Mutating a minibinder against a RelE family toxin

The starting design is a helical minibinder of 79 residues that rests its first and third helices against the target, a type II toxin-antitoxin system RelE family toxin from Enterobacterales. All structures and binding effects described here come from computation rather than measurement.

Target sequence: MLNTIVTTPRFERKIDLLDNRLSHLFIEKLKKLETDNLSSIFEQSEKLNGFSETHLWITRISNDYRLIFRIADKNEIELIDIVSRHVLSKFGKERK

Starting binder sequence: SEEEEEERIERLFEIVERKDEEGLREYADEFDKMGSDELFEIRMILFDLAEELYAKGEYELQRIVEDLEEDVKRRVRSR

Structure prediction before any mutation:
């Protein structure tokens, strides 16, 4: 594993809402985040602009869902949220 | 159809943007038209929406959205 994955209590509660299919897709993405180098991760991700933090990124889990994560120092990836593209479109634009 | 699903989601956001509390309560009528996959998706959206409304200080809208999520939860369990 190249990267240490960390979560929050809020993120863990979000995981509990996932159905089996989305849980499986999340686990597949998690394995890639643990094993891929950062260059590969960034190639499959978009930077989340408009926040004060410069380390927030978005990657796809499925057609409708995105994983928000941040890069901390020395190969630590903090999982922030799993959001619907609909919610991200409405509230992400508002914050910009 | 997918178009109908997208339109239902867009109407939910429009109701919330207008702060239409009665329209939001009436949105529960849409759940009768939704299959299991739609109900799962709308539940995820309602969860996120309640958190965003709380962050904005819209507590009455937040409570209504929480009641809607609970309604969806009951419908999923009944199937």
């Amino acid at each position: 594993m190249l990267n240490t994955i960390v979560t929050t209590p809020r993120f863990e509660r979000k995981i509990d809402l996932l159905d089996n299919r989305l849980s499986h897709l999340f686990i597949e993405k998690l394995k890639k985040l643990e094993t891929d180098n950062l260059s590969s991760i960034f190639e499959q991700s978009e930077k989340l602009n408009g926040f004060s933090e410069t380390h927030l990124w978005i990657t796809r889990i499925s057609n409708d869902y995105r994983l928000i994560f941040r890069i901390a120092d020395k190969n630590e990836i903090e999982l922030i949220d799993i959001v619907s593209r609909h919610v991200l479109s409405k509230f992400g634009k508002e914050r910009k | 159809s997918e178009e109908e699903e997208e339109e239902r989601i867009e109407r939910l956001f429009e109701i919330v943007e207008r702060k239409d509390e009665e329209g939001l309560r009436e949105y529960a009528d849409e759940f009768d038209k939704m299959g299991s996959d739609e109900l799962f998706e709308i539940r995820m959206i309602l969860f996120d929406l309640a958190e965003e409304l709380y962050a904005k200080g819209e507590y009455e809208l937040q409570r209504i959205v929480e009641d809607l999520e609970e309604d969806v939860k009951r419908r999923v369990r009944s199937r």

On binder helix 1, Ile9 and Phe13 lie against target His86, with Phe13 also reaching target Val87, Lys90 and Phe91. Binder Glu6 and Glu10 form salt bridges with target Arg85 and Lys90, respectively. Along binder helix 3, Phe40, Met44 and Phe47 cover the target patch around Leu17 and Leu18, while Ile45 meets target Val87 and Leu49 meets target Phe91. Binder Asp48 and Glu51 pair with target Lys14 and Arg10.

Each mutant is made from the current lead, the best design so far, and compared with it. All mutations are in the binder, and residues belong to the binder unless marked as the target's.

1. Problem: What does Glu41Leu, on helix 3, do to the starting design? Solution: It is predicted to boost binding greatly. Glu41 sits near target Asp64, like charge beside like charge, whereas leucine settles against target Tyr65 and His86. Replacing repulsion with nonpolar contact probably explains the gain. Nearby, Ile45 gains contact with target His86 as Glu6 stops resting on it, and Glu17 takes over from Glu10 in pairing with target Lys90. This mutant becomes the current lead.

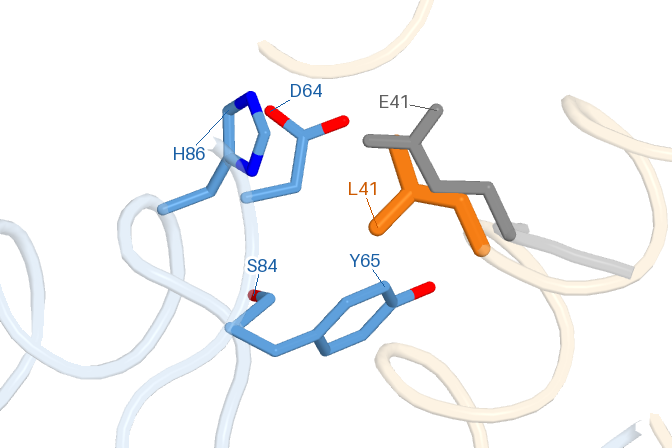
Glu41Leu beside target Asp64, Tyr65, Ser84 and His86, with the old side chain gray, the new one orange and target residues blue. Only one of the repeated predictions is pictured each time, with dashes for its possible hydrogen bonds; some don't hold up in repeat predictions, and the text doesn't count them.

2. Problem: How does Phe13Tyr+Phe40Glu+Leu41Ile+Glu52Phe fare? Solution: Predicted affinity falls steeply, and the mutant cannot be placed reliably on the target. In the lead, Phe13 touches target His86, Val87 and Lys90, Leu41 meets target Tyr65 and His86, and Glu52 rests on target Phe91. Phe40 covers target Leu18, Asp19, Leu22 and Tyr65, so glutamate there would bring a negative charge to leucines and an acid. That is a plausible cost, but no mutation can be singled out.

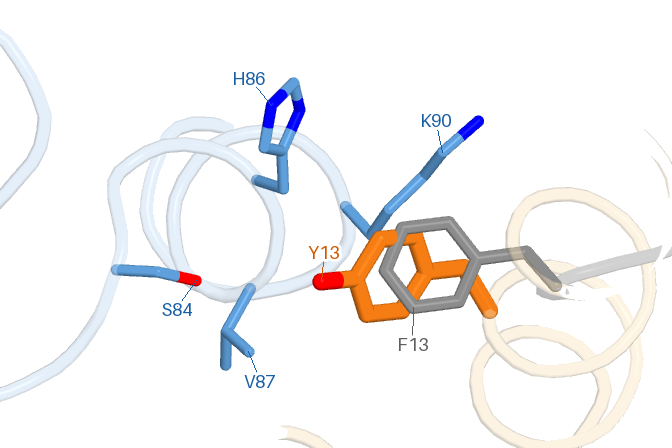
Phe13Tyr with target Ser84, His86, Val87 and Lys90.

3. Problem: What follows from Glu26Ala, on helix 2? Solution: It is predicted to be tolerated, with essentially no change in binding. Neither side chain has a lasting contact with the target, which probably explains the indifference. Elsewhere, Lys56 pairs with target Glu94 while Glu52 moves near that same acid. The lead is unchanged.

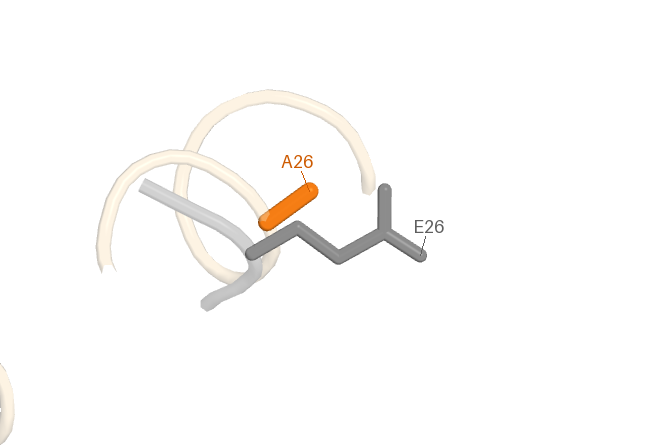
Glu26Ala, with no target residue near enough to be drawn.

4. Problem: What happens with Phe13Ser, on helix 1? Solution: This is a far poorer predicted binder, with no dependable binding arrangement. The phenylalanine ring spans target His86, Val87 and Lys90, and serine is too small and polar to replace that surface. Because the mutation stands alone, it suggests that the ring anchors helix 1.

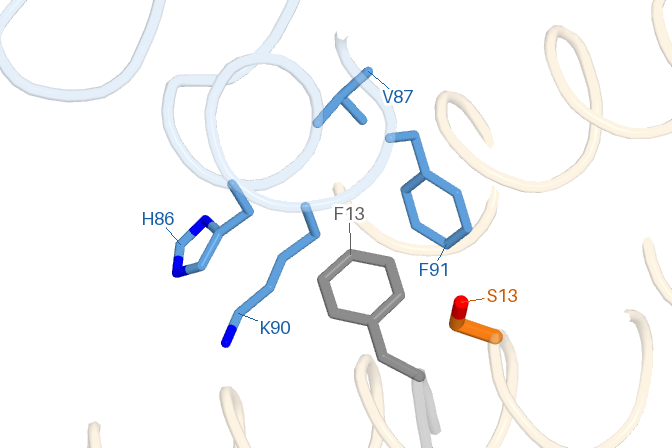
Phe13Ser with target His86, Val87, Lys90 and Phe91.

5. Problem: How does Phe40Leu+Leu41Ile+Phe47Leu+Glu58Met compare with the lead? Solution: It is predicted to be severely damaging, and its placement becomes uncertain. The mutant gives up the rings lying on target Leu18 (Phe40) and on target Lys14 and Leu17 (Phe47), and alters the branching beside target Tyr65. Glu58, in a loop, has no regular contact to lose. The helix 3 replacements are all hydrophobic, so size and shape may matter too, though their effects cannot be separated.

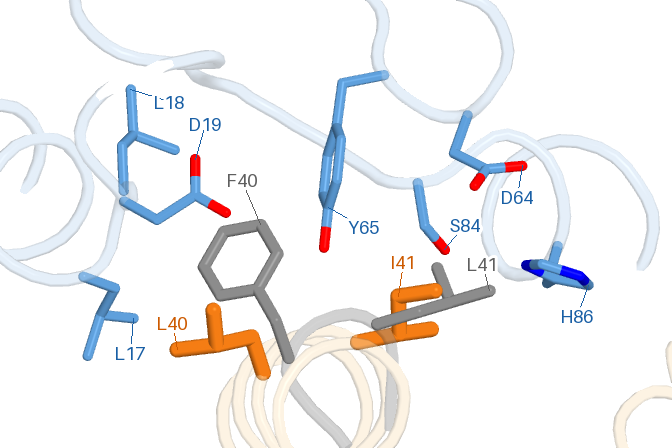
Phe40Leu and Leu41Ile among target Leu17, Leu18, Asp19, Asp64, Tyr65 and His86.

6. Problem: What is the effect of Met44Val, on helix 3? Solution: It is predicted to diminish binding sharply. The long, flexible methionine reaches target Lys14, Leu17, Leu18 and Tyr65, and valine keeps only Tyr65. The short, branched side chain probably leaves this pocket underfilled, and a new contact between Leu41 and target Asp64 does not compensate.

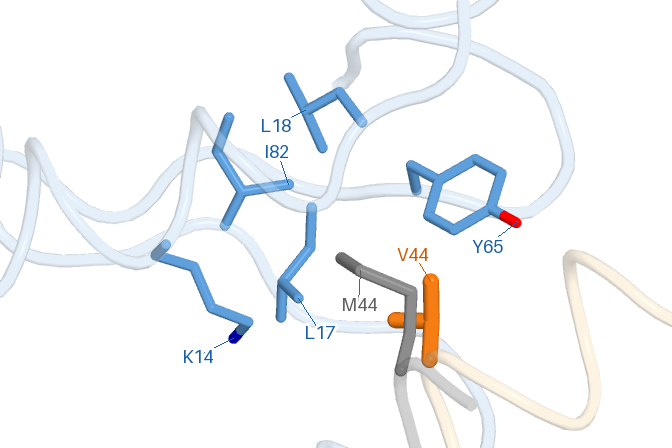
Met44Val with target Lys14, Leu17, Leu18, Tyr65 and Ile82.

7. Problem: Does Leu41Ala alter predicted binding? Solution: Yes, it is expected to hurt. Leucine lies against target Tyr65 and His86, while alanine only grazes Tyr65. Alanine avoids the repulsion from target Asp64 just as leucine does, so part of leucine's advantage over the original glutamate appears to come from filling space.

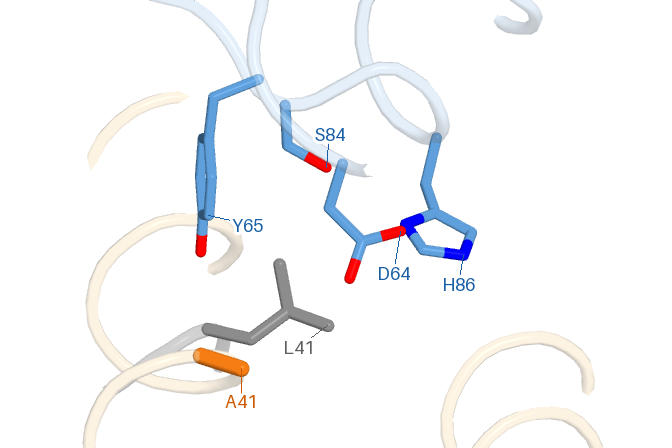
Leu41Ala with target Asp64, Tyr65, Ser84 and His86.

8. Problem: What comes of Glu6Met+Glu17Gln+Leu49Met+Glu51Tyr? Solution: Predicted affinity falls a long way, leaving no trustworthy model of the complex. Glu6, Glu17 and Glu51 form salt bridges with target Arg85, Lys90 and Arg10, respectively, and Glu6 also hydrogen-bonds to target His86. Neutral replacements cannot supply those charge pairs, which may explain the loss. However, Leu49 changes beside target Phe91 too, so the cause remains open.

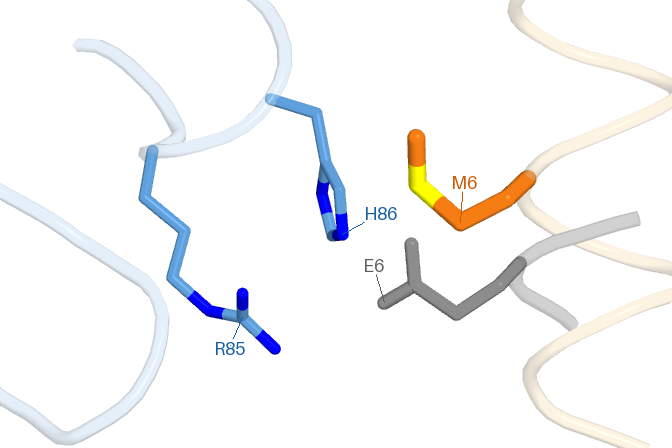
Glu6Met with target Arg85 and His86.

9. Problem: Where does Glu17Gly+Glu26Ala+Tyr27Phe+Phe40His stand? Solution: The combination is predicted to be tolerated, about level with the lead. Gly17 gives up the salt bridge to target Lys90, His40 keeps only target Asp19 among the phenylalanine's partners, and Met44 loses target Leu18. Positions 26 and 27 stay out of contact. New contacts, Arg43 with target Leu17 and Leu41 with target Asp64, may offset the losses. The Glu17 bridge thus seems dispensable in this setting, and the lead is retained.

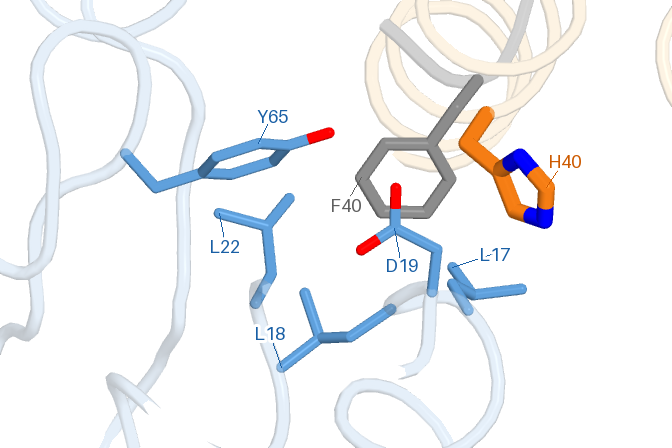
Phe40His with target Leu17, Leu18, Asp19, Leu22 and Tyr65.

10. Problem: What does the charge reversal Lys56Glu do, on helix 3? Solution: Predicted affinity stays about the same. Lys56 only brushes target Glu94 in the lead, and glutamate makes no persistent contact. Charge at this edge of the interface seems to count for little, and the mutation is not kept.

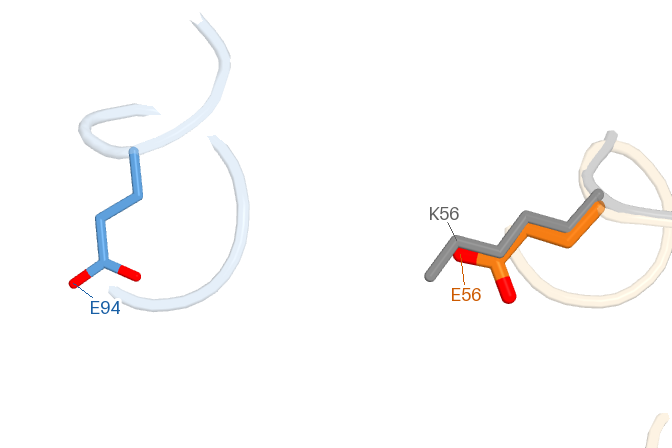
Lys56Glu with target Glu94.

11. Problem: How does the binder respond to Leu49Tyr, on helix 3? Solution: The mutation is predicted to be highly damaging. Both side chains lie against target Phe91, so the contacts do not explain the drop. The larger, hydroxyl-bearing ring may fit poorly where leucine sits.

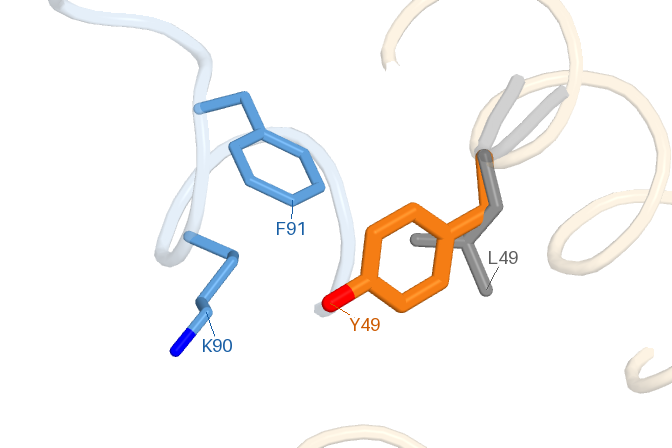
Leu49Tyr with target Lys90 and Phe91.

12. Problem: What does the charge reversal Glu5Lys do, on helix 1? Solution: It is expected to help. Glu5 has no stable partner, but lysine forms a salt bridge with target Asp64, and Leu41 also comes to touch that aspartate. The new pair apparently outweighs the like charges now close together: Lys5 near target Arg85, and Glu2 and Glu6 near target Asp64. This mutant, carrying Glu5Lys+Glu41Leu, becomes the current lead.

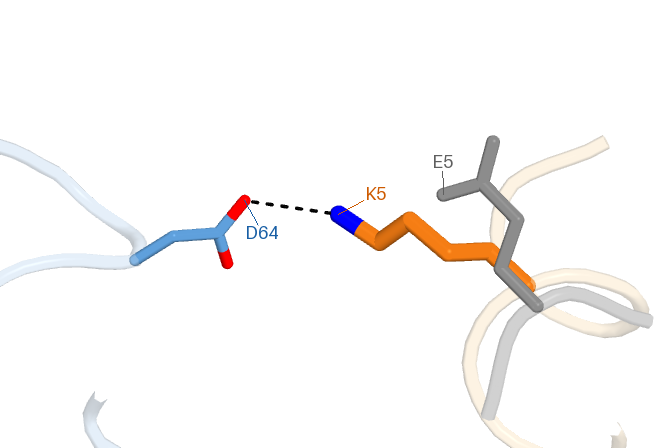
Glu5Lys with target Asp64.

13. Problem: What results from Asp37Trp, on helix 3? Solution: Predicted affinity falls drastically, and no reliable placement emerges. Asp37 lies near target Asp19, so removing its charge might have looked useful, and the contacts offer no explanation. Tryptophan may be too bulky here, or the aspartate may stabilize the start of its helix.

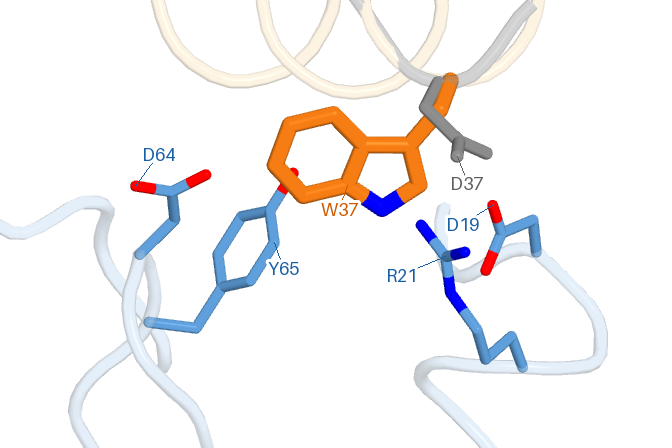
Asp37Trp, overlaid on the lead's pose, with target Asp19, Arg21, Asp64 and Tyr65.

14. Problem: How does Met44Gln+Phe47Gln+Leu49Ile+Lys56Arg perform? Solution: It is a poorer predicted binder. Gln44 keeps target Tyr65 but loses target Lys14, Leu17 and Leu18, and Gln47 merely skims target Leu17. Ile49 still meets target Phe91, which Arg56 touches lightly. Ile45 gains target Ser84, while Phe40 loses target Leu22 and Leu41 loses target His86. Polar amides on a largely nonpolar patch are a likely cause, though neither is tested alone.

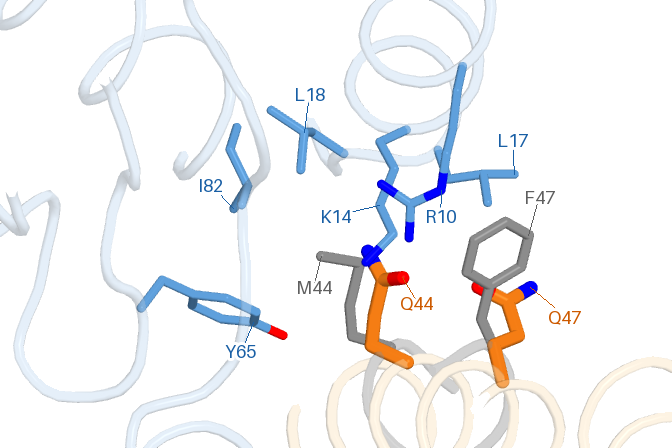
Met44Gln and Phe47Gln with target Arg10, Lys14, Leu17, Leu18, Tyr65 and Ile82.

15. Problem: What is the outcome of Phe40Tyr+Phe47Tyr+Glu52Ile+Arg63Lys? Solution: The set is predicted to be advantageous. Tyr40 holds target Leu18 and Asp19 but releases target Leu17, Leu22 and Tyr65, while Tyr47 keeps target Lys14 and Leu17. Ile52 offers target Phe91 a nonpolar partner in place of an acid, and position 63, on helix 4, stays out of contact. Leu41 loses target His86 but gains a backbone hydrogen bond to target Tyr65, Met44 trades target Leu18 for Ile82, and Arg43 reaches target Leu17. Ile52 or this resettling could underlie the gain, but neither is isolated. All four mutations pass into the current lead.

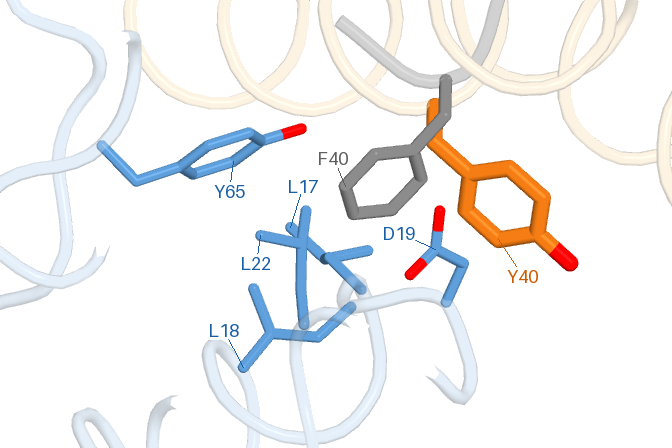
Phe40Tyr with target Leu17, Leu18, Asp19, Leu22 and Tyr65.

16. Problem: What does Lys5Asp+Glu17Asp+Tyr40Glu+Met44Ile do? Solution: It is predicted to diminish binding severely, with no well-defined complex. Asp5 would replace the salt bridge to target Asp64 with a like charge, and Glu40 would put another acid beside target Asp19. Asp17 has less reach toward target Lys90, and isoleucine is branched like the valine tried at position 44. Any of these could contribute.

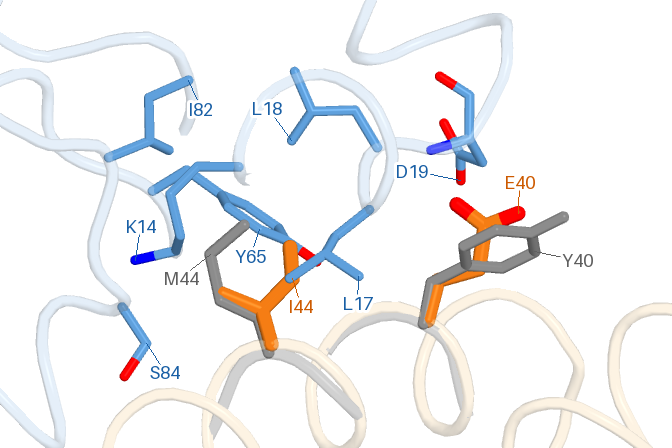
Met44Ile and Tyr40Glu, overlaid on the lead's pose, with target Lys14, Leu17, Leu18, Asp19, Tyr65 and Ile82.

17. Problem: How does Glu17Arg+Leu41Phe+Arg43Glu+Met44Leu turn out? Solution: It is expected to hurt badly, and its position on the target is unresolved. Arg17 would face target Lys90 with a like charge, Phe41 may crowd target Asp64 and Tyr65, and Glu43 replaces an arginine resting on target Leu17. Leucine may not match the reach of Met44, which spans target Lys14, Leu17, Tyr65, Ile82 and Val83. The loss cannot be assigned to one mutation.

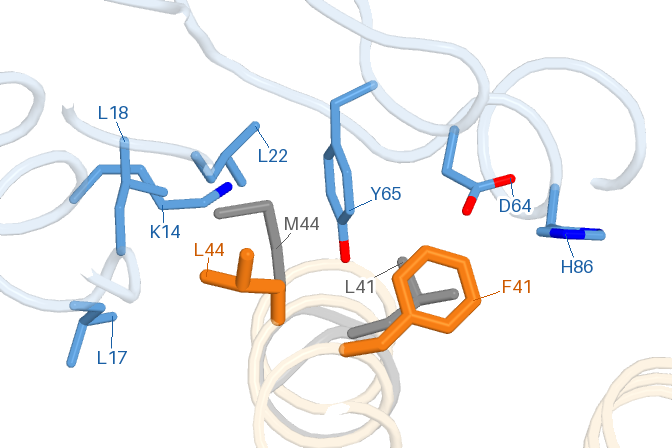
Met44Leu and Leu41Phe with target Lys14, Leu17, Leu18, Asp64, Tyr65 and His86.

The best design overall is mutant 15, which differs from the start by Glu5Lys+Phe40Tyr+Glu41Leu+Phe47Tyr+Glu52Ile+Arg63Lys. It is a far better predicted binder than the starting design, and its interface is modelled with confidence.

Final binder sequence: SEEEKEERIERLFEIVERKDEEGLREYADEFDKMGSDELYLIRMILYDLAEILYAKGEYELQKIVEDLEEDVKRRVRSR

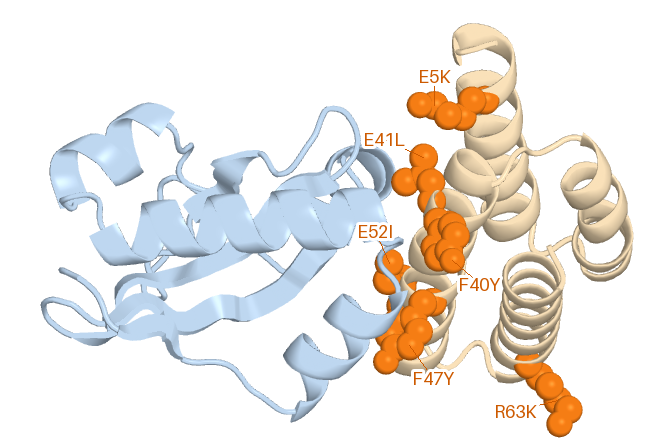
The whole final complex, with the target pale blue, the binder pale orange and side chains that differ from the start as orange spheres.

For this target, the predictions favor a nonpolar core with closely fitted side chains. Single mutations support phenylalanine at binder position 13 against target His86, Val87 and Lys90, leucine at 41 beside target Tyr65, methionine at 44 reaching toward target Lys14 and Leu17, and leucine at 49 on target Phe91. Combined mutations give weaker support for rings at 40 and 47, over the target's Leu17 to Asp19 stretch, and for isoleucine at 52.

Around this core, the predictions favor lysine at binder position 5 opposite target Asp64. The best design also keeps Glu6, Asp48 and Glu51 opposite target Arg85, Lys14 and Arg10, although none is tested alone. Positions 26 and 56 appear permissive. The predictions argue against shrinking 13, 41 or 44, against tryptophan at 37 or tyrosine at 49, and against an acid at 41 or, less certainly, at 40, where it would face the target's own aspartates.